# Nanobody changes at the surface of an NADH dehydrogenase

The target is NADH dehydrogenase from unclassified Candidatus Gracilibacteria, possibly a single domain of it.

Target sequence: MQKIIKVCTGKRCSEKFSGYIIKRLEADKKFYHYDENIKIEPSACMGRCENGPNVNFDDEVIGQQNPIKSSEILRKKIEEWKKSN

Starting nanobody, numbered sequentially along the chain: QVQLQESGGGLVQPGGSLRLSCAASGSTSSIDLMGWYRQVPGKERELVATINDGGNTAFADSARGRFTISRGNAKNTVYLQMNNLKPEDTAVYYCWSFVVGEPNPYTWGQGTQVTVSS

Backbone model:
């Protein structure tokens, strides 16, 4: 089953470089050989823009993200998801 | 491969200022982002400031209004100007670089100690 990662691209989140989060996560899923199992999408405001950038990692919204934090989280998620497959 | 060298750390009184420098060398034309993290022993690293190749900047809430990040003119050097320093700013400050498309996208410097104490 494909996992969906949504990255907030609302104005406040974009001012904090949320676009680089998308680019990094696209590269990460390829480097971890999990590209076909993950879809990364831009998303409108998730309702906590002041705590942005917000990223929804399939079932969990986490705020105050940057490319480094999001990359670390995705790596751990992929490790967990590979074990459940 | 990118190499990073920090400088400018030291001891300063509350309310004082410091300017940290980070010089990048090696394969620097591919760098997408540079910035600063800090770490207090026993705690997670905290992102402080980020700058892209176009000069756009972003800051942690704890740094906004007091810190500025800038890039040297046509250079692979970034600066962190820290003003109105507080004891809670005491940490090891690490310069970092980020190349978005690389398997190992992050490079970290060795760190420079900033101590804010009377």

Every structure and binding effect described here is predicted by computation rather than measured.

## CDR2 and CDR3

Q: What happens when the starting nanobody takes N56K in CDR2 and Y106H in CDR3?

A: Predicted binding is reduced. Neither this candidate nor the starting design can be placed reliably on the target, so contacts offer no explanation, and the two changes cannot be judged separately. The starting design remains the parent, the design on which the next candidate is built.

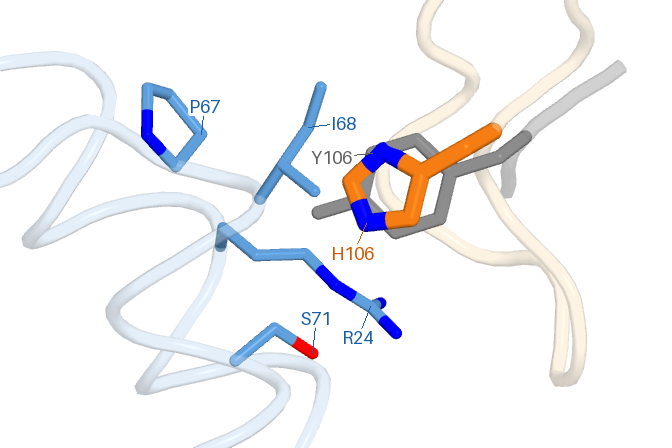
Binder change Y106H is shown near target R24, P67, I68 and S71, with the old side chain gray, the new one orange and target residues blue. These views use one predicted model apiece and draw its polar contacts as dashes; only those that persist from model to model count as bonds in the text.

Q: How does the nanobody fare with N56R in CDR2 and P103R in CDR3?

A: Predicted affinity increases, and this candidate becomes the parent. The complex now has a well-defined arrangement. Binder R56 hydrogen-bonds to the backbone of target S14 and E15 and lies against target F17, while binder R103 rests on target F31. Arginine can both donate hydrogen bonds and lie flat against an aromatic ring, which may suit these sites, but this candidate alone cannot divide the credit.

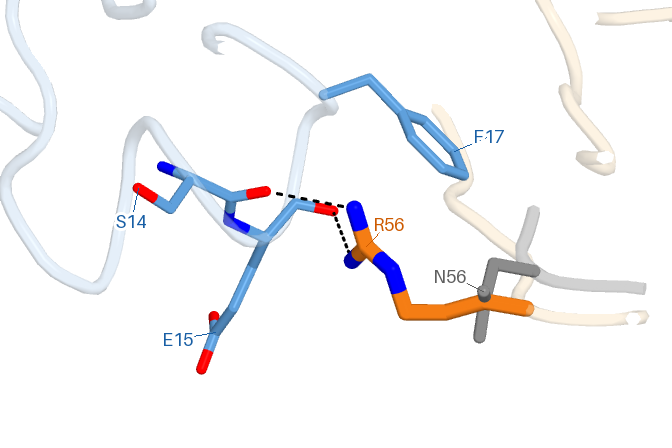
Binder change N56R is shown with target S14, E15 and F17.

## CDR3 along the target's helices

Q: What does V100Y do in CDR3?

A: It is predicted to impair binding and is dropped. The parent's V100 nestles against target K23 and R24, and its backbone hydrogen-bonds to R24. With tyrosine, the nanobody's placement becomes uncertain. The large ring may not fit where the backbone runs so close to the target helix.

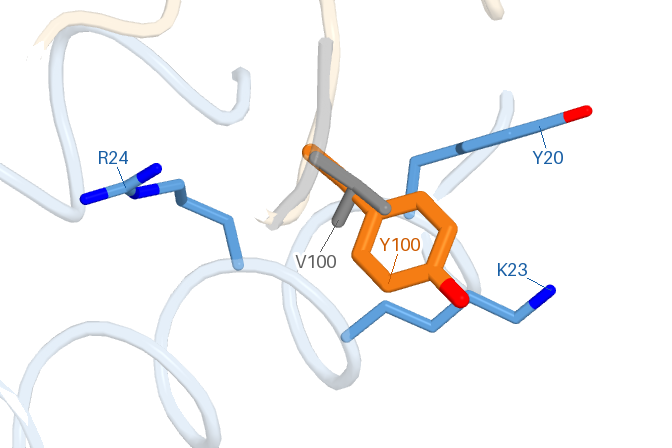
Binder change V100Y is shown with target Y20, K23 and R24.

Q: What follows from combining R103P and Y106F in CDR3?

A: Predicted binding is essentially unchanged, so the parent stays. The restored proline meets target F31, as arginine does. Binder F106 keeps the tyrosine's contacts with target P67 and I68 but lacks its hydrogen bond to the I68 backbone, and framework Y37 loses touch with I68. Unless the changes offset each other, neither that bond nor binder R103 seems essential, which points toward R56 as the source of the earlier gain.

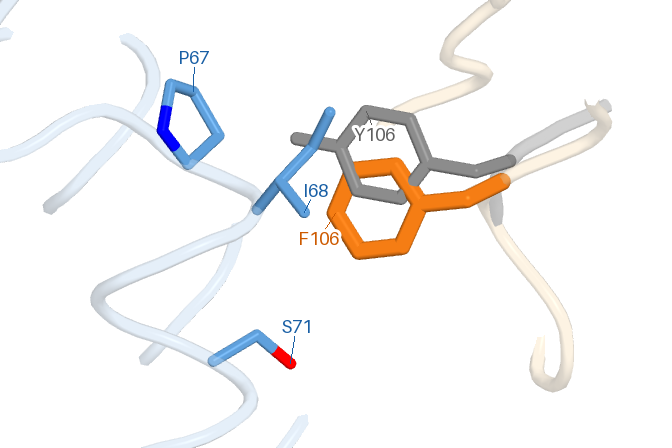
Binder change Y106F is shown with target P67, I68 and S71.

Q: How does the complex respond to E102Y in CDR3?

A: Predicted affinity stays about level, and the change is not kept. Binder residue 102 hydrogen-bonds to target R24 through its backbone, whether it is glutamate or tyrosine. That probably explains why an acid can be exchanged for an aromatic ring with so little effect.

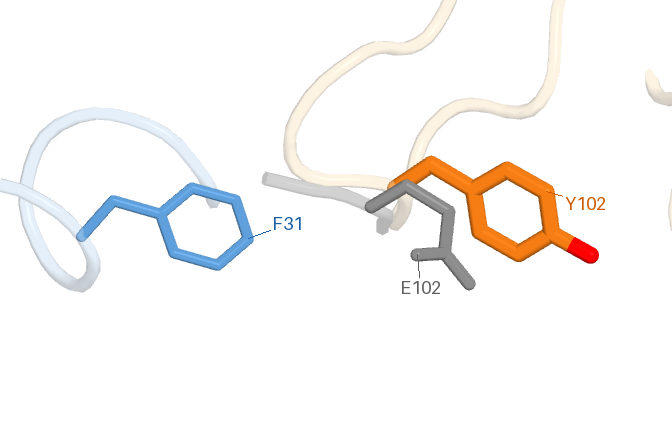
Binder change E102Y is shown near target F31.

## CDR1 and CDR2 around target F17 and Y20

Q: What is the effect of D32F in CDR1?

A: It is predicted to destabilize the complex severely and is discarded. Binder D32 only grazes target Y20, yet phenylalanine leaves the nanobody without a dependable position. So light a contact does not explain the loss. The ring might crowd Y20, or the aspartate might help shape CDR1.

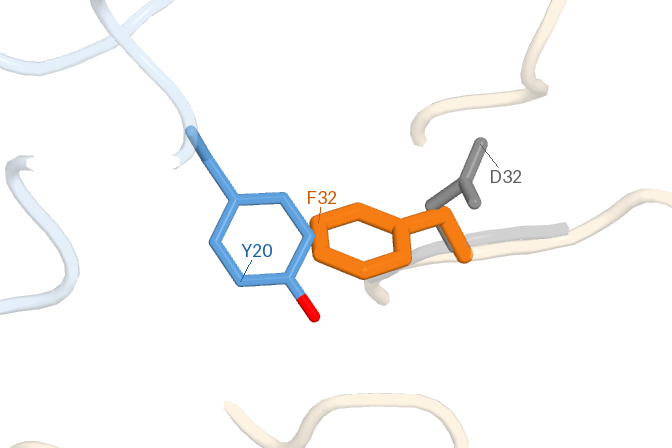
Binder change D32F, laid onto the parent's pose, is shown with target Y20.

Q: What comes of R56I in CDR2?

A: Predicted affinity decreases, and the parent keeps R56. The candidate has no reliable binding geometry. Isoleucine offers a hydrophobic surface for target F17, but its side chain cannot replace arginine's hydrogen bonds to the backbone of target S14 and E15. This single change supports the idea that the long, polar arginine helps anchor CDR2.

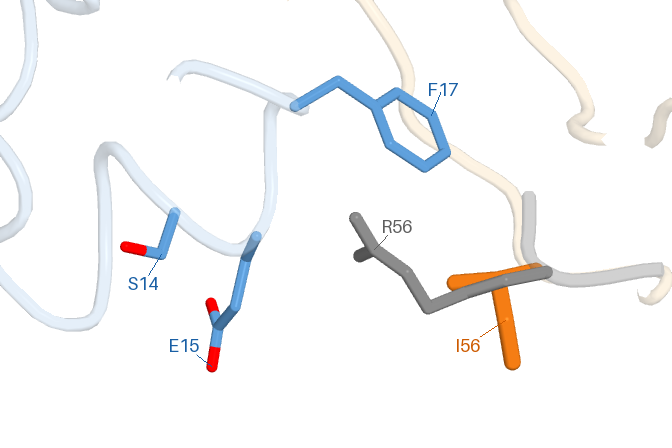
Binder change R56I is shown with target S14, E15 and F17.

Q: What if L33P in CDR1 is paired with R56S in CDR2?

A: Predicted binding is greatly reduced, and neither change is retained. In the parent, L33 sits against target F17 and Y20, while R56 covers F17 and bonds to the nearby target backbone. The candidate's placement is unresolved. Proline restricts the binder's backbone and serine has little of arginine's reach, so either or both could be responsible.

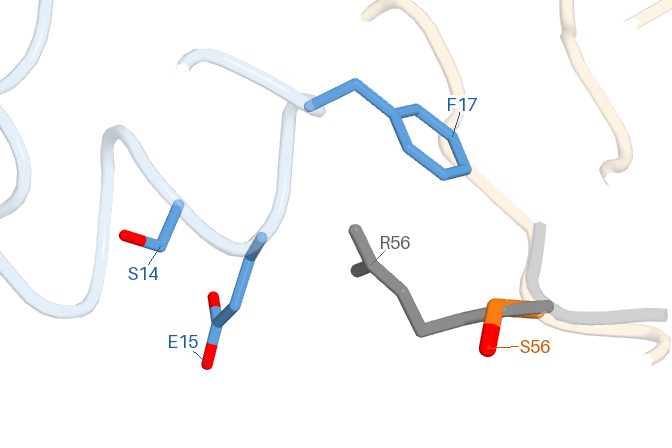
Binder change R56S, laid onto the parent's pose, is shown with target S14, E15 and F17.

## Target F17, P67 and their neighbors

Q: How does F98Y in CDR3 affect the complex?

A: Predicted affinity decreases sharply, so F98 stays. The binder's phenylalanine contacts both target R24 and P67, and with tyrosine no clear arrangement emerges. The only addition is a hydroxyl, which may lack room or a hydrogen-bonding partner in this space.

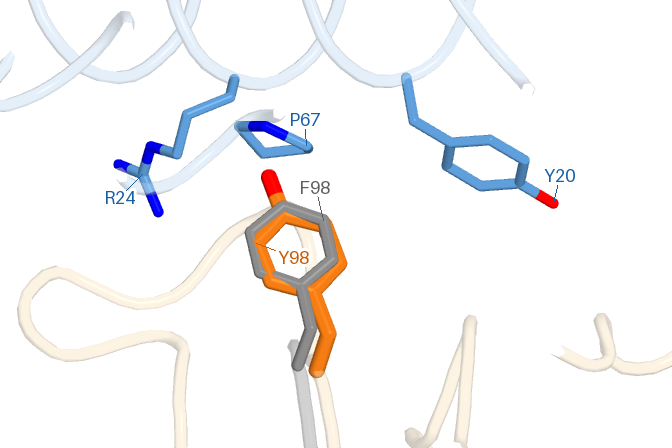
Binder change F98Y is shown with target Y20, R24 and P67.

Q: What about A58S in CDR2?

A: Predicted binding is much the same, and the parent is retained. Alanine and serine both touch target F17. This site appears to accept either small side chain, and the added hydroxyl finds no hydrogen bond to the target.

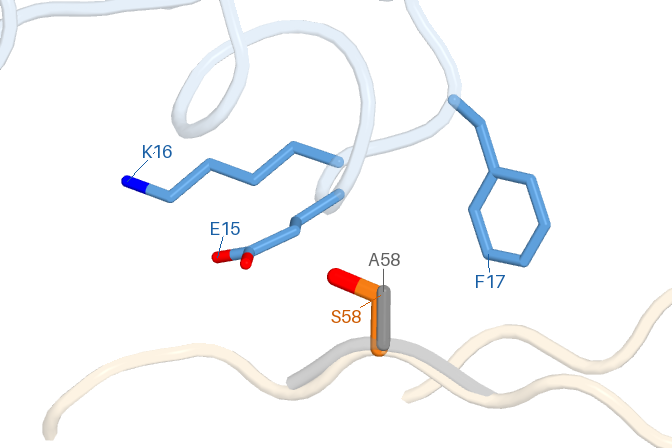
Binder change A58S is shown with target E15, K16 and F17.

Q: What results from Y106T in CDR3?

A: It is predicted to improve binding greatly, giving a new parent. Threonine keeps the contact with target I68 but gives up tyrosine's contact with P67 and its hydrogen bond to the I68 backbone. Elsewhere, binder F98 gains I68 and binder A58 gains target K16, while binder Y37 loses I68 and the V100 side chain loses target R24.

The smaller residue may let the nanobody settle differently around I68. That would fit the lack of gain in the candidate carrying phenylalanine here, which is nearly as bulky as tyrosine.

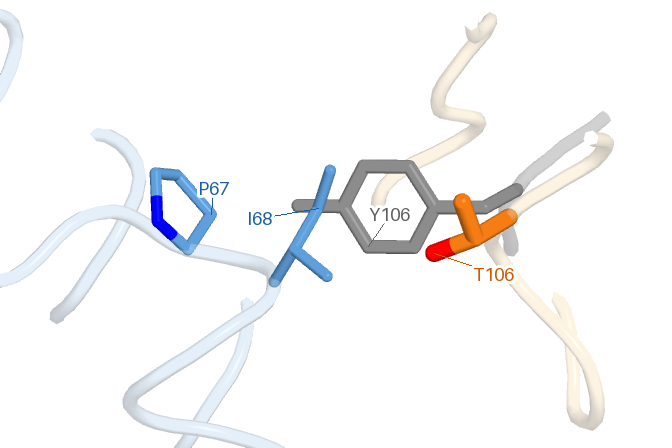
Binder change Y106T is shown with target P67 and I68.

Q: What does L33F do in CDR1?

A: Predicted binding is strongly reduced, and leucine is kept. Binder L33 fits against the rings of target F17 and Y20, whereas the phenylalanine candidate cannot be positioned with confidence. Both residues are hydrophobic, so the likely difficulty is the size and rigid shape of the ring.

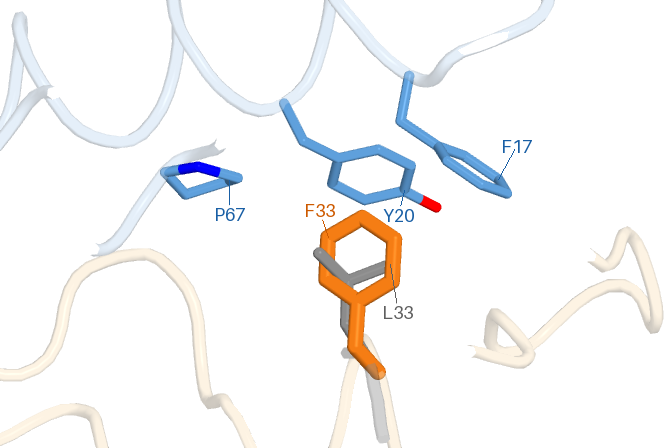
Binder change L33F is shown with target F17, Y20 and P67.

Q: How do T50I in CDR2 and V99I in CDR3 fare together?

A: They leave predicted affinity roughly where it is and are not carried forward. Binder I50 meets target F17 as threonine does, and binder I99, like valine, only brushes target R24. Framework L47 loses its contact with target N66. The added hydrophobic bulk reaches no new partner, which may be why it brings no benefit.

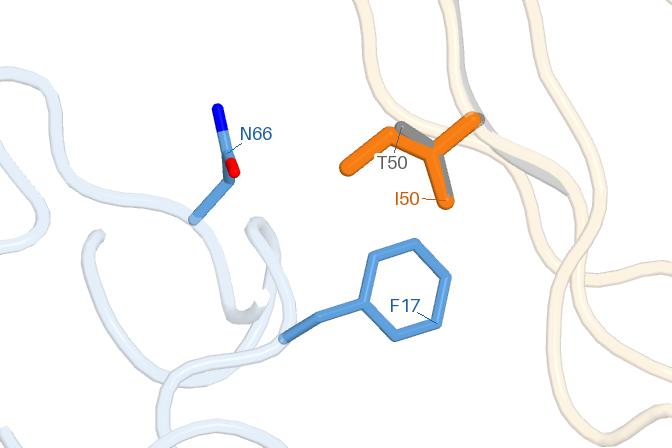
Binder change T50I is shown with target F17 and N66.

## CDR2 at the margin of the interface

Q: What happens with T57P in CDR2?

A: Predicted affinity decreases steeply, and the change is dropped. Binder T57 makes only glancing contact with target E15 and F17, but it lies between R56 and A58, which both engage F17. The proline candidate has no trustworthy placement. Proline removes a backbone NH and limits rotation, so it may distort the stretch that presents those neighbors.

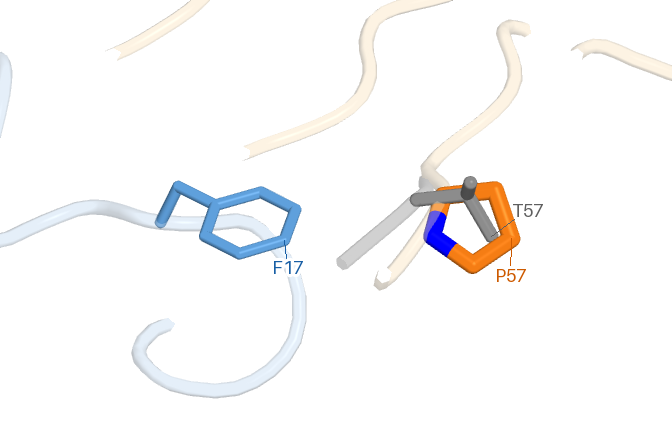
Binder change T57P is shown with target F17.

Q: And with D53V, also in CDR2?

A: Predicted binding is about the same, and the parent stands. Binder D53 just skims target Y20, and valine makes no lasting contact with the target. Neither the charge nor that light touch seems to contribute much.

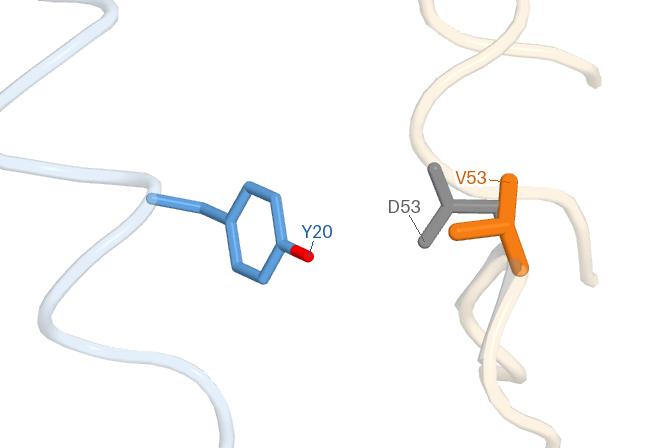
Binder change D53V is shown with target Y20.

## Around target R24

Q: What is the effect of G101M in CDR3?

A: It is predicted to stabilize the complex, and the candidate becomes the parent. Glycine is only loosely in touch with target R24 and F31, whereas methionine rests against target A27. Binder R103 also gains hydrogen bonds, one from its own backbone to target R24 and another to the backbone of target F31. Methionine plausibly fills the room above the small alanine, and replacing a flexible glycine may steady the loop.

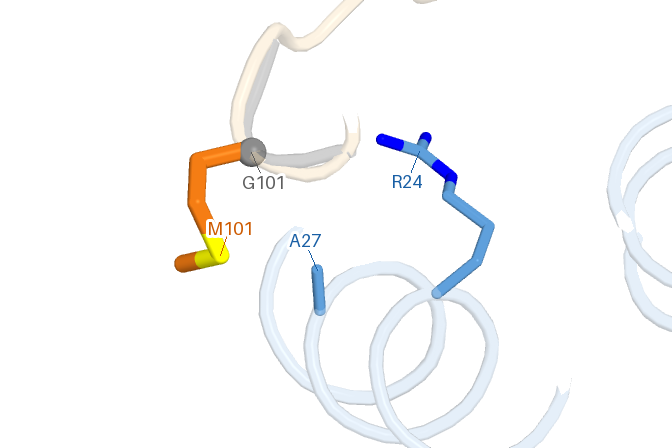
Binder change G101M is shown with target R24 and A27.

Q: What does E102F do in this CDR3?

A: Predicted affinity hardly moves, so E102 remains. The binder's backbone hydrogen bond to target R24 persists, and binder N52 gains a contact with target Y20 without evident benefit. As with tyrosine, the result suggests that position 102 works mainly through its backbone.

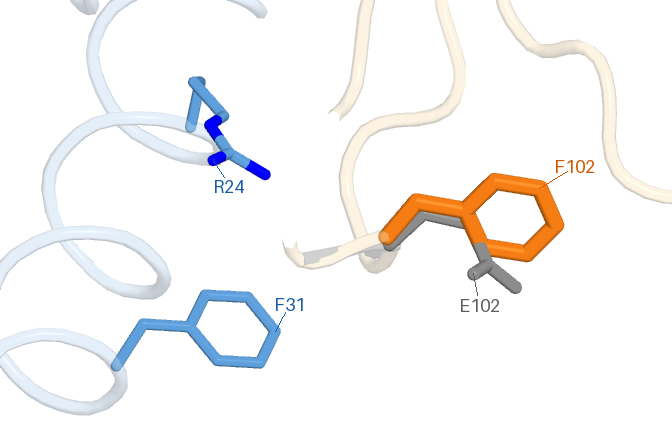
Binder change E102F is shown with target R24 and F31.

Q: What comes of F59Q in CDR2 together with F98Y in CDR3?

A: The pair is predicted to impair binding severely, and neither change is kept. Binder Q59 loses phenylalanine's faint contact with target K16, while binder Y98 still meets target R24, P67 and I68. Framework R45 loses its salt bridge to target E72, framework L47 parts from target N66, and binder A58 parts from target K16. F98Y alone is harmful in an earlier parent, making it a likely contributor, but the share due to F59Q is unknown.

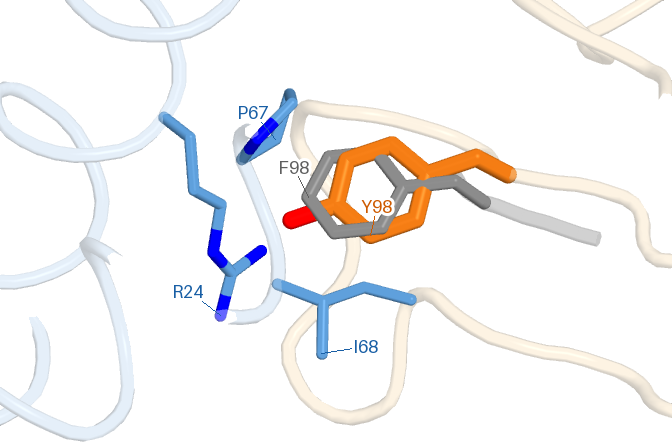
Binder change F98Y is shown with target R24, P67 and I68.

## The whole interface

The best design overall carries N56R, G101M, P103R and Y106T. Its predicted binding is greatly improved over the start, and its interface is modelled with confidence.

Final sequence: QVQLQESGGGLVQPGGSLRLSCAASGSTSSIDLMGWYRQVPGKERELVATINDGGRTAFADSARGRFTISRGNAKNTVYLQMNNLKPEDTAVYYCWSFVVMERNPTTWGQGTQVTVSS

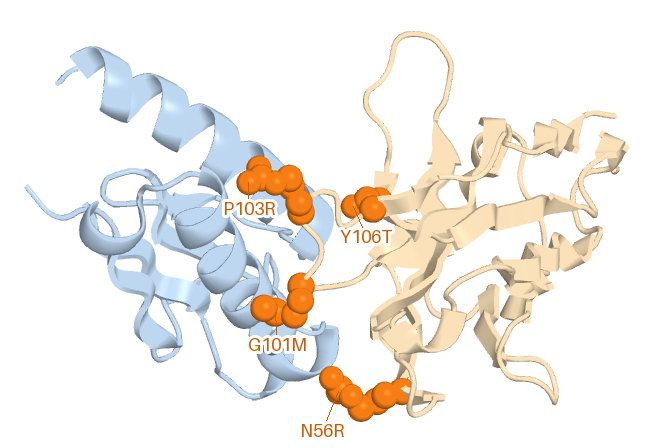
The whole final complex is shown with the target pale blue, the binder pale orange and side chains that differ from the start as orange spheres.

Q: What does this target want from a binder?

A: Around target F17 and Y20, the predictions favor close-fitting side chains: leucine at binder 33, a small residue at 58, and arginine at 56, which also reaches the target backbone at S14. Binder T50 and N52 add to the cover of F17, and N52 hydrogen-bonds to Y20.

Along the target helix from K23 to F31, they favor compact valine at binder 100, methionine at 101 against A27, and a CDR3 backbone placed to hydrogen-bond with R24. The side chain at binder 102 appears fairly free to vary.

Around target P67 and I68, they favor phenylalanine at binder 98 and the small threonine at 106, alongside binder W96 and W108. The framework contributes too, with Y37 and L47 at target N66, and salt bridges from R45 to target E72 and D61 to target K16.

The predictions argue against aromatic rings at binder 32, 33 and 100, a hydroxyl on the ring at 98, isoleucine at 56 and proline at 57.